# Replacements in a minibinder against Streptomyces DNA ligase

The target was DNA ligase from Streptomyces, possibly a single domain of it.

Target sequence: MEFPIKVALAQAAPTIPEGPGWWYEPKLDGHRTVLRRTGETVVLYARSGRVVIQHWMDLAVAGMGLRPGTVLDGEAVIWRDGRLDFTAAQSRAASSVTRARALAALYPASYICWDVLQHPDPQIGDCRSRPYTERRALLLELLADVDPPIQAVPATDDRDVAVLWYDALREQGIEGIVCKRDEASYPSGRRREWVKVRHADTLDALVLGFTGPRLRPHHLVLAVGDEGGPARVSARLEPVLAARVGEFLDGAVVMGERRAEGEPYTPVETDLVVEVLAGSGRHGTLTVVRMR

Starting binder: MLSKEDKEFLERFKKKVKGRADPKELFKMVIEFYDKHKEMIQARFFLKFVKKYMAKEELTEEEKEKLYYVMEKHVDILLELIN

A model of the two together, with the target as the first chain:
Amino acid sequence: MEFPIKVALAQAAPTIPEGPGWWYEPKLDGHRTVLRRTGETVVLYARSGRVVIQHWMDLAVAGMGLRPGTVLDGEAVIWRDGRLDFTAAQSRAASSVTRARALAALYPASYICWDVLQHPDPQIGDCRSRPYTERRALLLELLADVDPPIQAVPATDDRDVAVLWYDALREQGIEGIVCKRDEASYPSGRRREWVKVRHADTLDALVLGFTGPRLRPHHLVLAVGDEGGPARVSARLEPVLAARVGEFLDGAVVMGERRAEGEPYTPVETDLVVEVLAGSGRHGTLTVVRMR
Amino acid sequence: MLSKEDKEFLERFKKKVKGRADPKELFKMVIEFYDKHKEMIQARFFLKFVKKYMAKEELTEEEKEKLYYVMEKHVDILLELIN
């Protein structure tokens, strides 16, 4: 198994699919994280494949209780005021090492995982080609004797329960439902086998570049939706968000000026994904609501 | 992570749901389980969902049957963690 892993991606859909062979999981509001337990330590990878253990040392310590050779896919989340708090998770992920340690002491993280990518038994090994139901069974077996903060995500094959979760748990930080085929392999780097149904009319967008100062960008230039669409320019960023984006992009490779929607911008090499609200109409304003 | 005592508690709860016990009795049991397992995501979900029904002064017969159905489903999800 080569690291970093290309994580599975979900394709957006407007409704929770019906029919046999579907499994449903709550979509958690946190930071996507692959946890690797080596023989000696724990390595944590962000969605991008960047090593992020320095931000999540509390989860790394908890991960030392896993059997060496275990690789999990899940979400780093922070419970605050009885709900999943994405802003707290984002602040942790964007902070310095010293600040992240202080935040971990105040607001400990949980790791809620939905998949096992590698099993510690050498006869099992890499699980990614196995059906979802087999990978979930292996996950539950691995976690049977593991204490919080590492936990398996709830899952059901009952669509009526998934609809109840979707309707009832929004205020607890559940963004929607992720739907998976029982016989599907792990869809490494692809938006094919997993379907997500979200509450908000928000979209994920890849950051292509920015306008204005690097440390406090005015606008982001985005790739939104399917391939082949033109680059779009966001509304002006909120000041706090602009500062956080600038911190994330610190040290990223920038390129020569380009244009999008008639605006000059600075292209940047980054894996930063942001969540946007699209305004009404054909050319509705894109408002960046948060970093993913 | 769930003990033998937790399994026995959840099985008793499931029997009471199948027997259509008074929802107020069942709410107390959900709160008891949550208080023991506050860091468990399944316990948090269970309490939060049930809590919305607790806020109602009365439940119709249709609402009670939906509640019993959902309670049984969530208990089954918890029991799967225990093998």

All structures and outcomes here were computed from models of the binding interface, not measured.

## 1. Glu39→Asp

Glu39→Asp, in a binder loop, left predicted affinity about the same. The shorter acid still rested against target Pro148 and kept the backbone hydrogen bond to target Gln151. Binder Glu80 gained a salt bridge with target Arg136, but the starting design remained the incumbent.

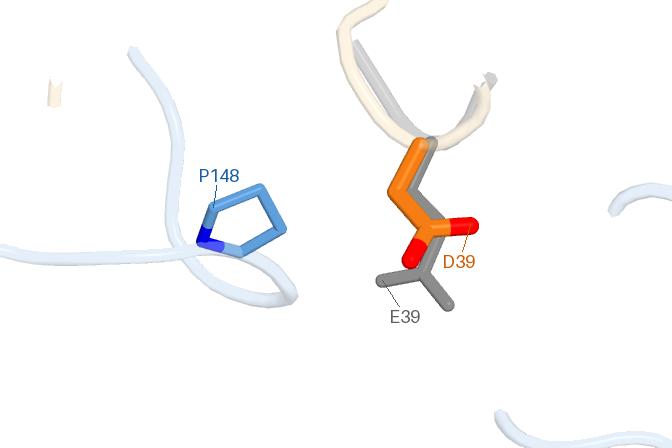
Glu39→Asp beside target Pro148, with the old side chain gray, the new one orange and the target blue. Dashes in these pictures mark polar contacts in a single prediction; only those that persist from model to model count as bonds in the text.

## 2. Ile41→Val and Arg44→Lys

Pairing Ile41→Val with Arg44→Lys in binder helix 3 hardly moved computed binding, and neither was kept. The smaller valine lost target Ile112 but retained target Trp79, Gln151 and Pro154. Lysine lay against Trp79 as arginine had, plausibly because both offer a long aliphatic stem.

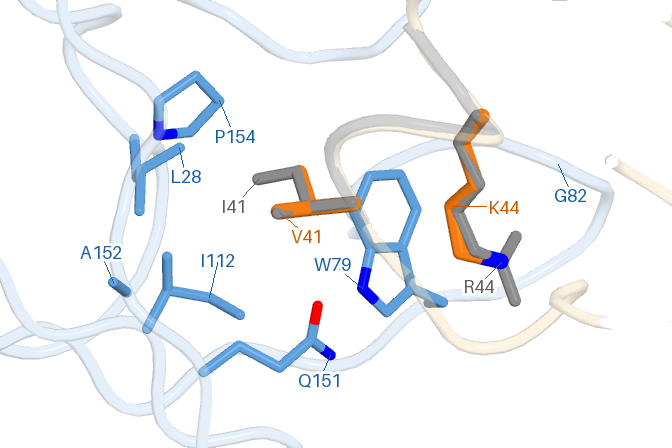
Ile41→Val and Arg44→Lys near target Trp79, Ile112, Gln151 and Pro154.

## 3. Phe45→Gln

The helix 3 mutant Phe45→Gln was predicted to bind far worse and was discarded. Phenylalanine had sat among target Pro26, Pro154, Leu169 and Ile174, a nonpolar patch that probably suited a ring much better than a polar amide. The mutant could not be placed reliably on the target, so its contacts were unknown.

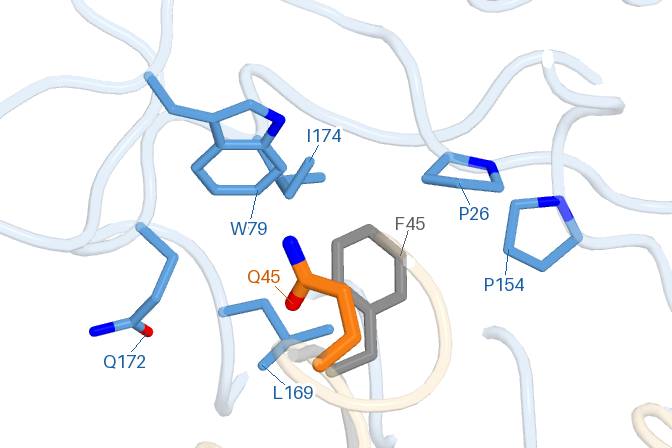
Phe45→Gln, overlaid on the earlier design's pose, among target Pro26, Pro154, Leu169 and Ile174.

## 4. Met40→Leu

Predicted affinity increased with Met40→Leu, in the loop before binder helix 3, and this mutant became the incumbent. Methionine had only grazed target Gln151, while leucine grazed both that residue and target Pro148. Such faint contacts did not explain the gain.

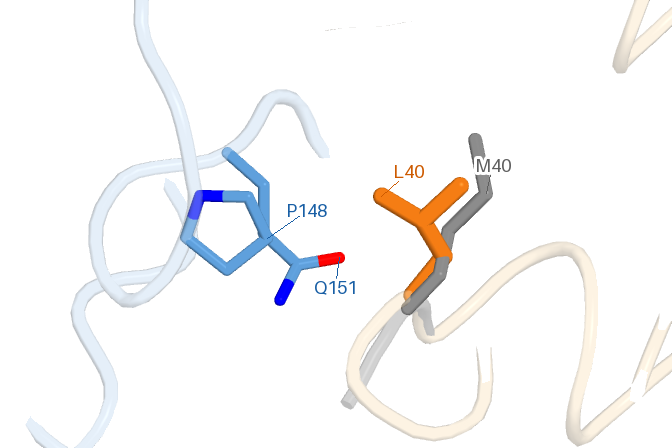
Met40→Leu beside target Pro148 and Gln151.

## 5. Lys73→Asn and His74→Met

Together, Lys73→Asn and His74→Met in binder helix 4 were computed to be unfavorable, so the incumbent stood. Neutral asparagine still met target Val161 but lost the salt bridge to target Asp158. Methionine merely brushed target Trp165, to which histidine had hydrogen-bonded. Either loss could have been responsible, and new contacts from binder Lys52 and Tyr69 did not compensate.

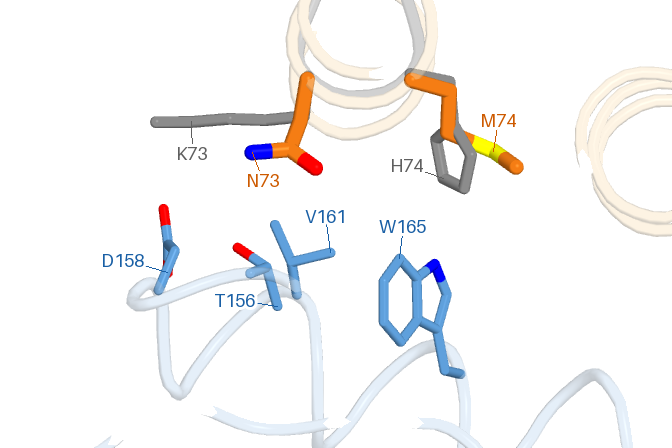
Lys73→Asn and His74→Met near target Asp158, Val161 and Trp165.

## 6. Glu39→Asp

With Leu40 now next door in the binder, Glu39→Asp again made little difference to computed binding and was not retained. The loop kept its hold on target Pro148 and Gln151, while binder Met1 picked up contact with target Asp147.

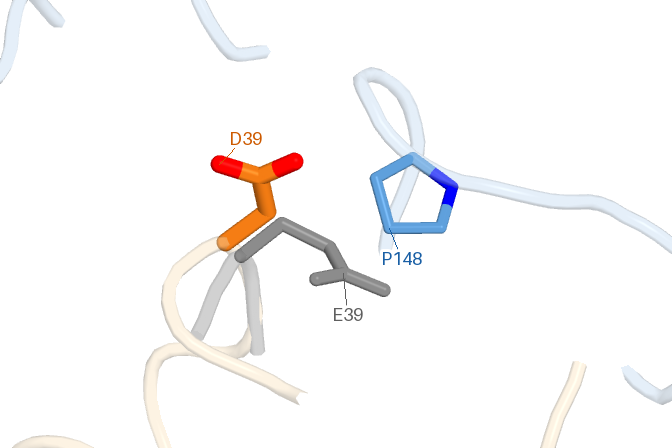
Glu39→Asp next to target Pro148.

## 7. Leu40→Gln

Computed binding went down with Leu40→Gln, so leucine stayed. Both side chains only skimmed target Pro148 and Gln151. Nearby, however, binder Ile41 lost its packing against Gln151, and binder Gln42 its hydrogen bond to the backbone of target Ala152. Although binder Lys48 gained a salt bridge to target Glu171, the losses suggested that leucine helped position its neighbors.

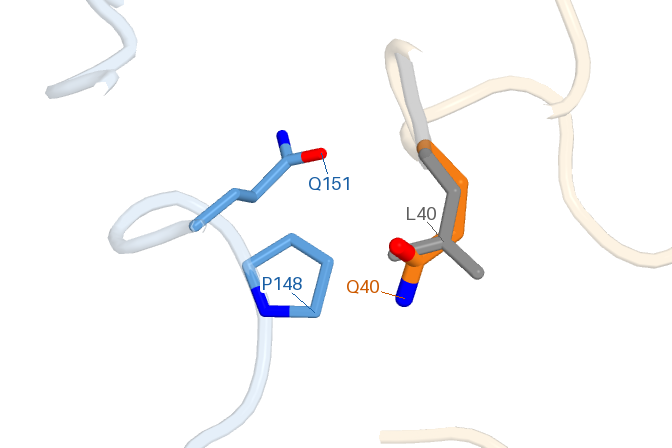
Leu40→Gln near target Pro148 and Gln151.

## 8. Leu40→Ala

Leu40→Ala caused a large decrease in predicted affinity and was rejected. The glancing contacts with target Pro148 and Gln151 persisted, leaving the drop unexplained. Perhaps this binder loop needed nonpolar bulk to hold its shape, which leucine supplied better than flexible methionine, polar glutamine or tiny alanine.

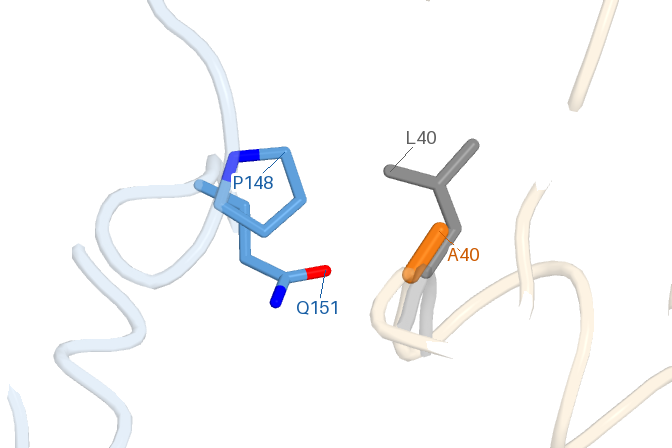
Leu40→Ala alongside target Pro148 and Gln151.

## 9. Gln42→Tyr

The helix 3 replacement Gln42→Tyr was computed to be roughly neutral and was not adopted. Tyrosine stayed against target Pro154 but traded the hydrogen bond with the target's Ala152 backbone for one with target Trp165. Binder Ile41 and Phe45 lost contact with Pro154 as binder Leu81 gained it, so gains and losses may have cancelled.

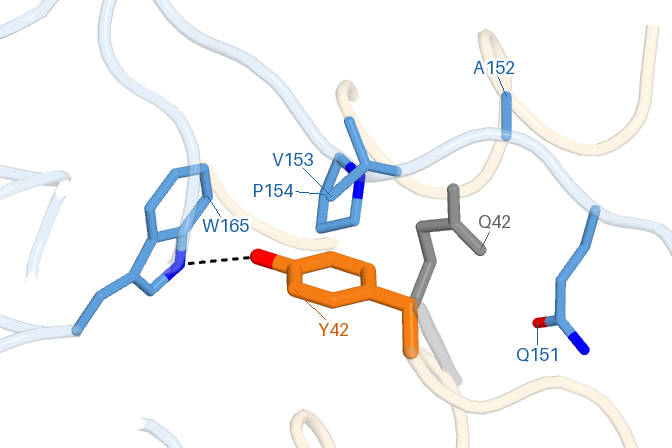
Gln42→Tyr with target Ala152, Pro154 and Trp165.

## 10. Gln42→His and Lys48→Glu

The mutant combining Gln42→His and Lys48→Glu in helix 3 was predicted to bind better and took over as incumbent. Histidine remained against target Pro154 without the hydrogen bond to target Ala152. Glutamate kept lysine's contact with target Gln172 and added target Trp79.

Elsewhere, binder Phe45 exchanged target Pro154 for Leu28, and binder Lys52 formed hydrogen bonds to the target's Gln172 and Ala168 backbone. An acid one helical turn away might have oriented Lys52, but neither replacement could be credited alone.

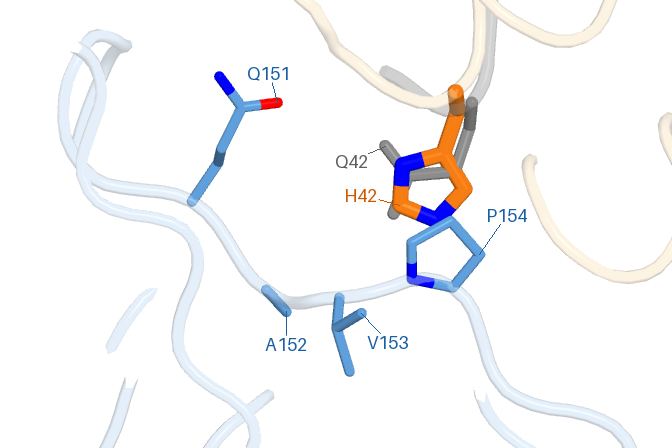
Gln42→His beside target Gln151, Ala152, Val153 and Pro154.

## 11. Glu48→Lys and His74→Met

Predicted affinity held about level when Glu48→Lys in helix 3 accompanied His74→Met in helix 4, and the incumbent stayed. Lysine retained target Gln172 but lost target Trp79, and binder Lys52 lost its new hydrogen bonds. Methionine settled against target Trp165, which histidine had only brushed in the incumbent, possibly offsetting those losses. This hinted, without proof, that losing binder Lys73 had been the trouble in mutant 5.

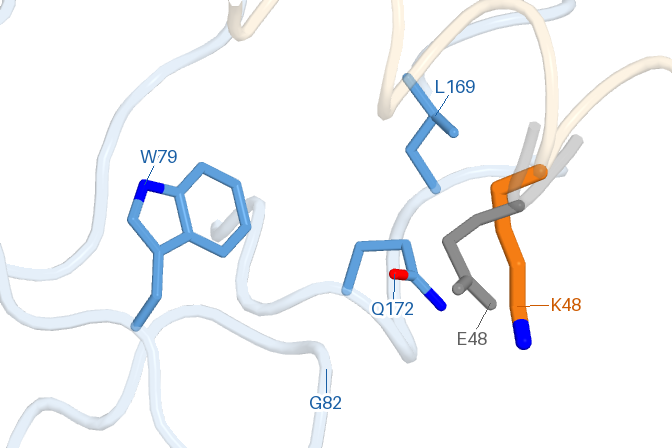
Glu48→Lys near target Trp79, Leu169 and Gln172.

## 12. Asn83→Arg

At the binder's C-terminus, Asn83→Arg left computed binding essentially unchanged and was dropped. Neither side chain engaged the target consistently, so the added charge had no steady partner there. Binder Met1 lost contacts with target Ala144 and Pro148 at no evident cost.

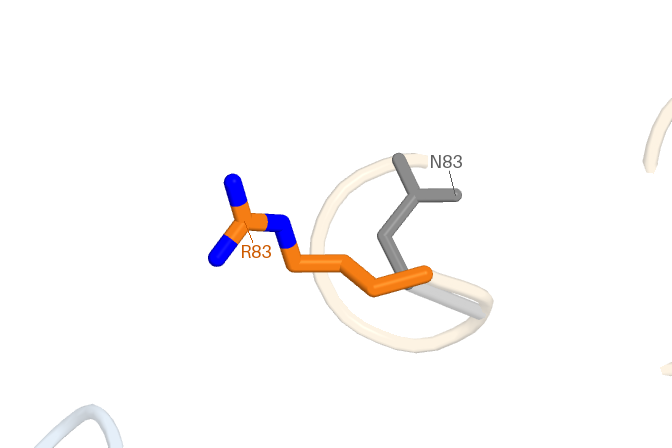
Asn83→Arg, with no target residue close enough to be drawn.

## 13. Phe49→Val

Computed binding went up with Phe49→Val in binder helix 3, making this mutant the incumbent. Phenylalanine had touched target Leu164 and Ala168, whereas valine met target Leu164 and Leu169. Binder Phe45 also shifted its contacts from target Leu28 and Trp79 to Pro154 and Trp165. A smaller side chain that was still hydrophobic may have let the helix seat more comfortably.

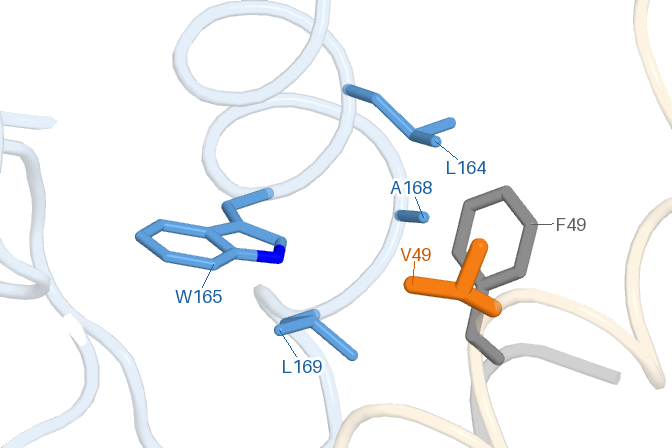
Phe49→Val among target Leu164, Trp165, Ala168 and Leu169.

## 14. Glu39→Gly

The loop mutant Glu39→Gly was predicted to bind about as well as the incumbent and did not displace it. Removing the side chain ended contact with target Pro148, but the backbone hydrogen bond to target Gln151 survived. The side chain therefore seemed to contribute little.

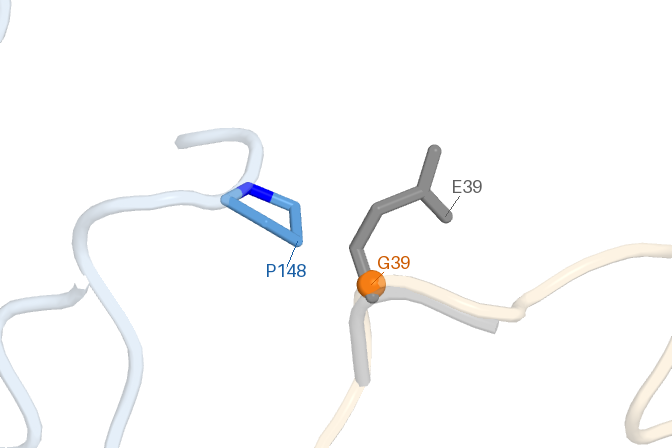
Glu39→Gly beside target Pro148.

## 15. Glu39→Asp

On the incumbent carrying Val49, Glu39→Asp was once more computed to be about neutral, and glutamate stayed. The contact with target Pro148 and the backbone hydrogen bond to target Gln151 were preserved, consistent with a loop position indifferent to side-chain length.

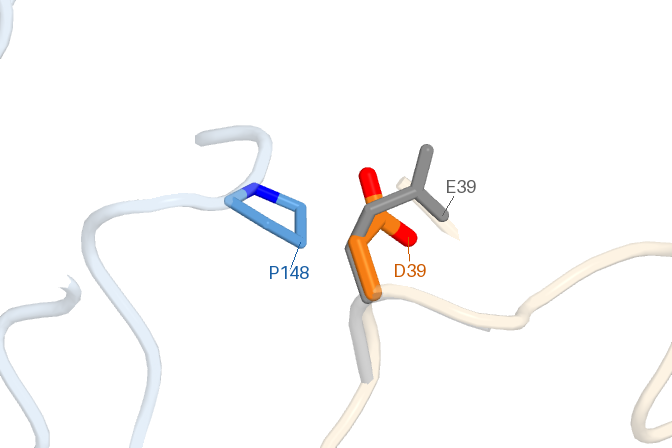
Glu39→Asp near target Pro148.

## 16. Arg44→Phe

Arg44→Phe in binder helix 3 produced no clear change in predicted affinity and was not kept. The ring maintained arginine's contact with target Trp79 and also reached target Gly82 and Gln172. Covering Trp79 apparently did not require a positive charge, and the broader contact brought no net benefit.

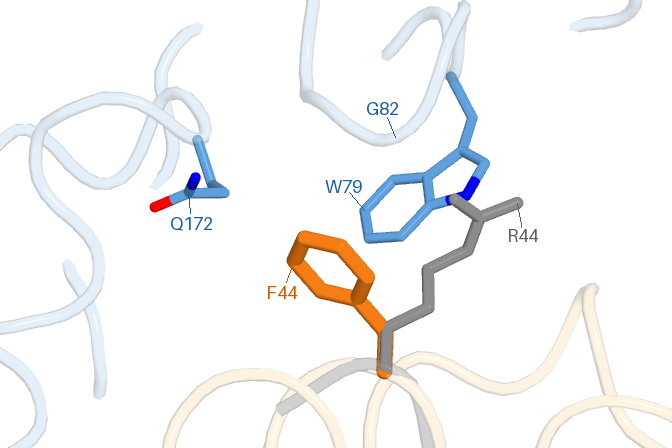
Arg44→Phe with target Trp79, Gly82 and Gln172.

## The final design and what the target wants

The best design carried Met40→Leu, Gln42→His, Lys48→Glu and Phe49→Val, and was predicted to bind far better than the start, with a confidently modelled interface.

Final binder: MLSKEDKEFLERFKKKVKGRADPKELFKMVIEFYDKHKELIHARFFLEVVKKYMAKEELTEEEKEKLYYVMEKHVDILLELIN

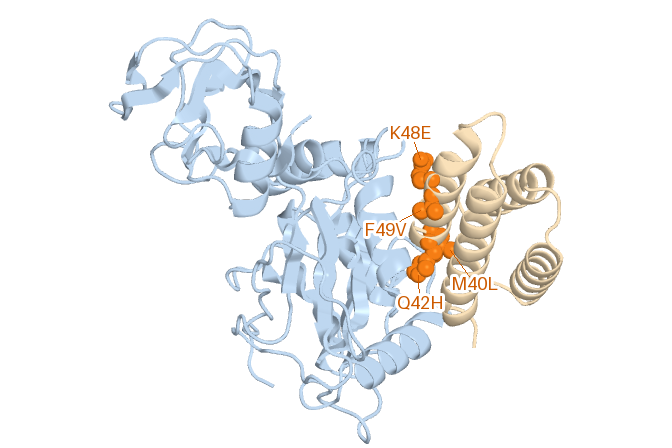
The whole final complex, with the target pale blue, the binder pale orange and side chains that differ from the start as orange spheres.

The predictions favored a hydrophobic face on binder helix 3: aromatic Phe45 in the patch around target Pro26, Pro154, Leu169 and Ile174, isoleucine or valine at 41 by target Trp79, and compact valine over phenylalanine at 49 against target Leu164. They also favored leucine at binder position 40, despite its scant contact, and binder His42 and Glu48 as a pair.

On binder helix 4, they supported keeping positive Lys73 opposite target Asp158, with binder His74 by target Trp165. Binder Tyr69, Val70 and Ile77 also lined the interface but were never varied, while positions 39, 44 and 83 tolerated everything tried.

The changes to avoid, by these predictions, were a polar amide at binder position 45, a small or polar residue at 40, and giving up the polar contacts of 73 and 74 together.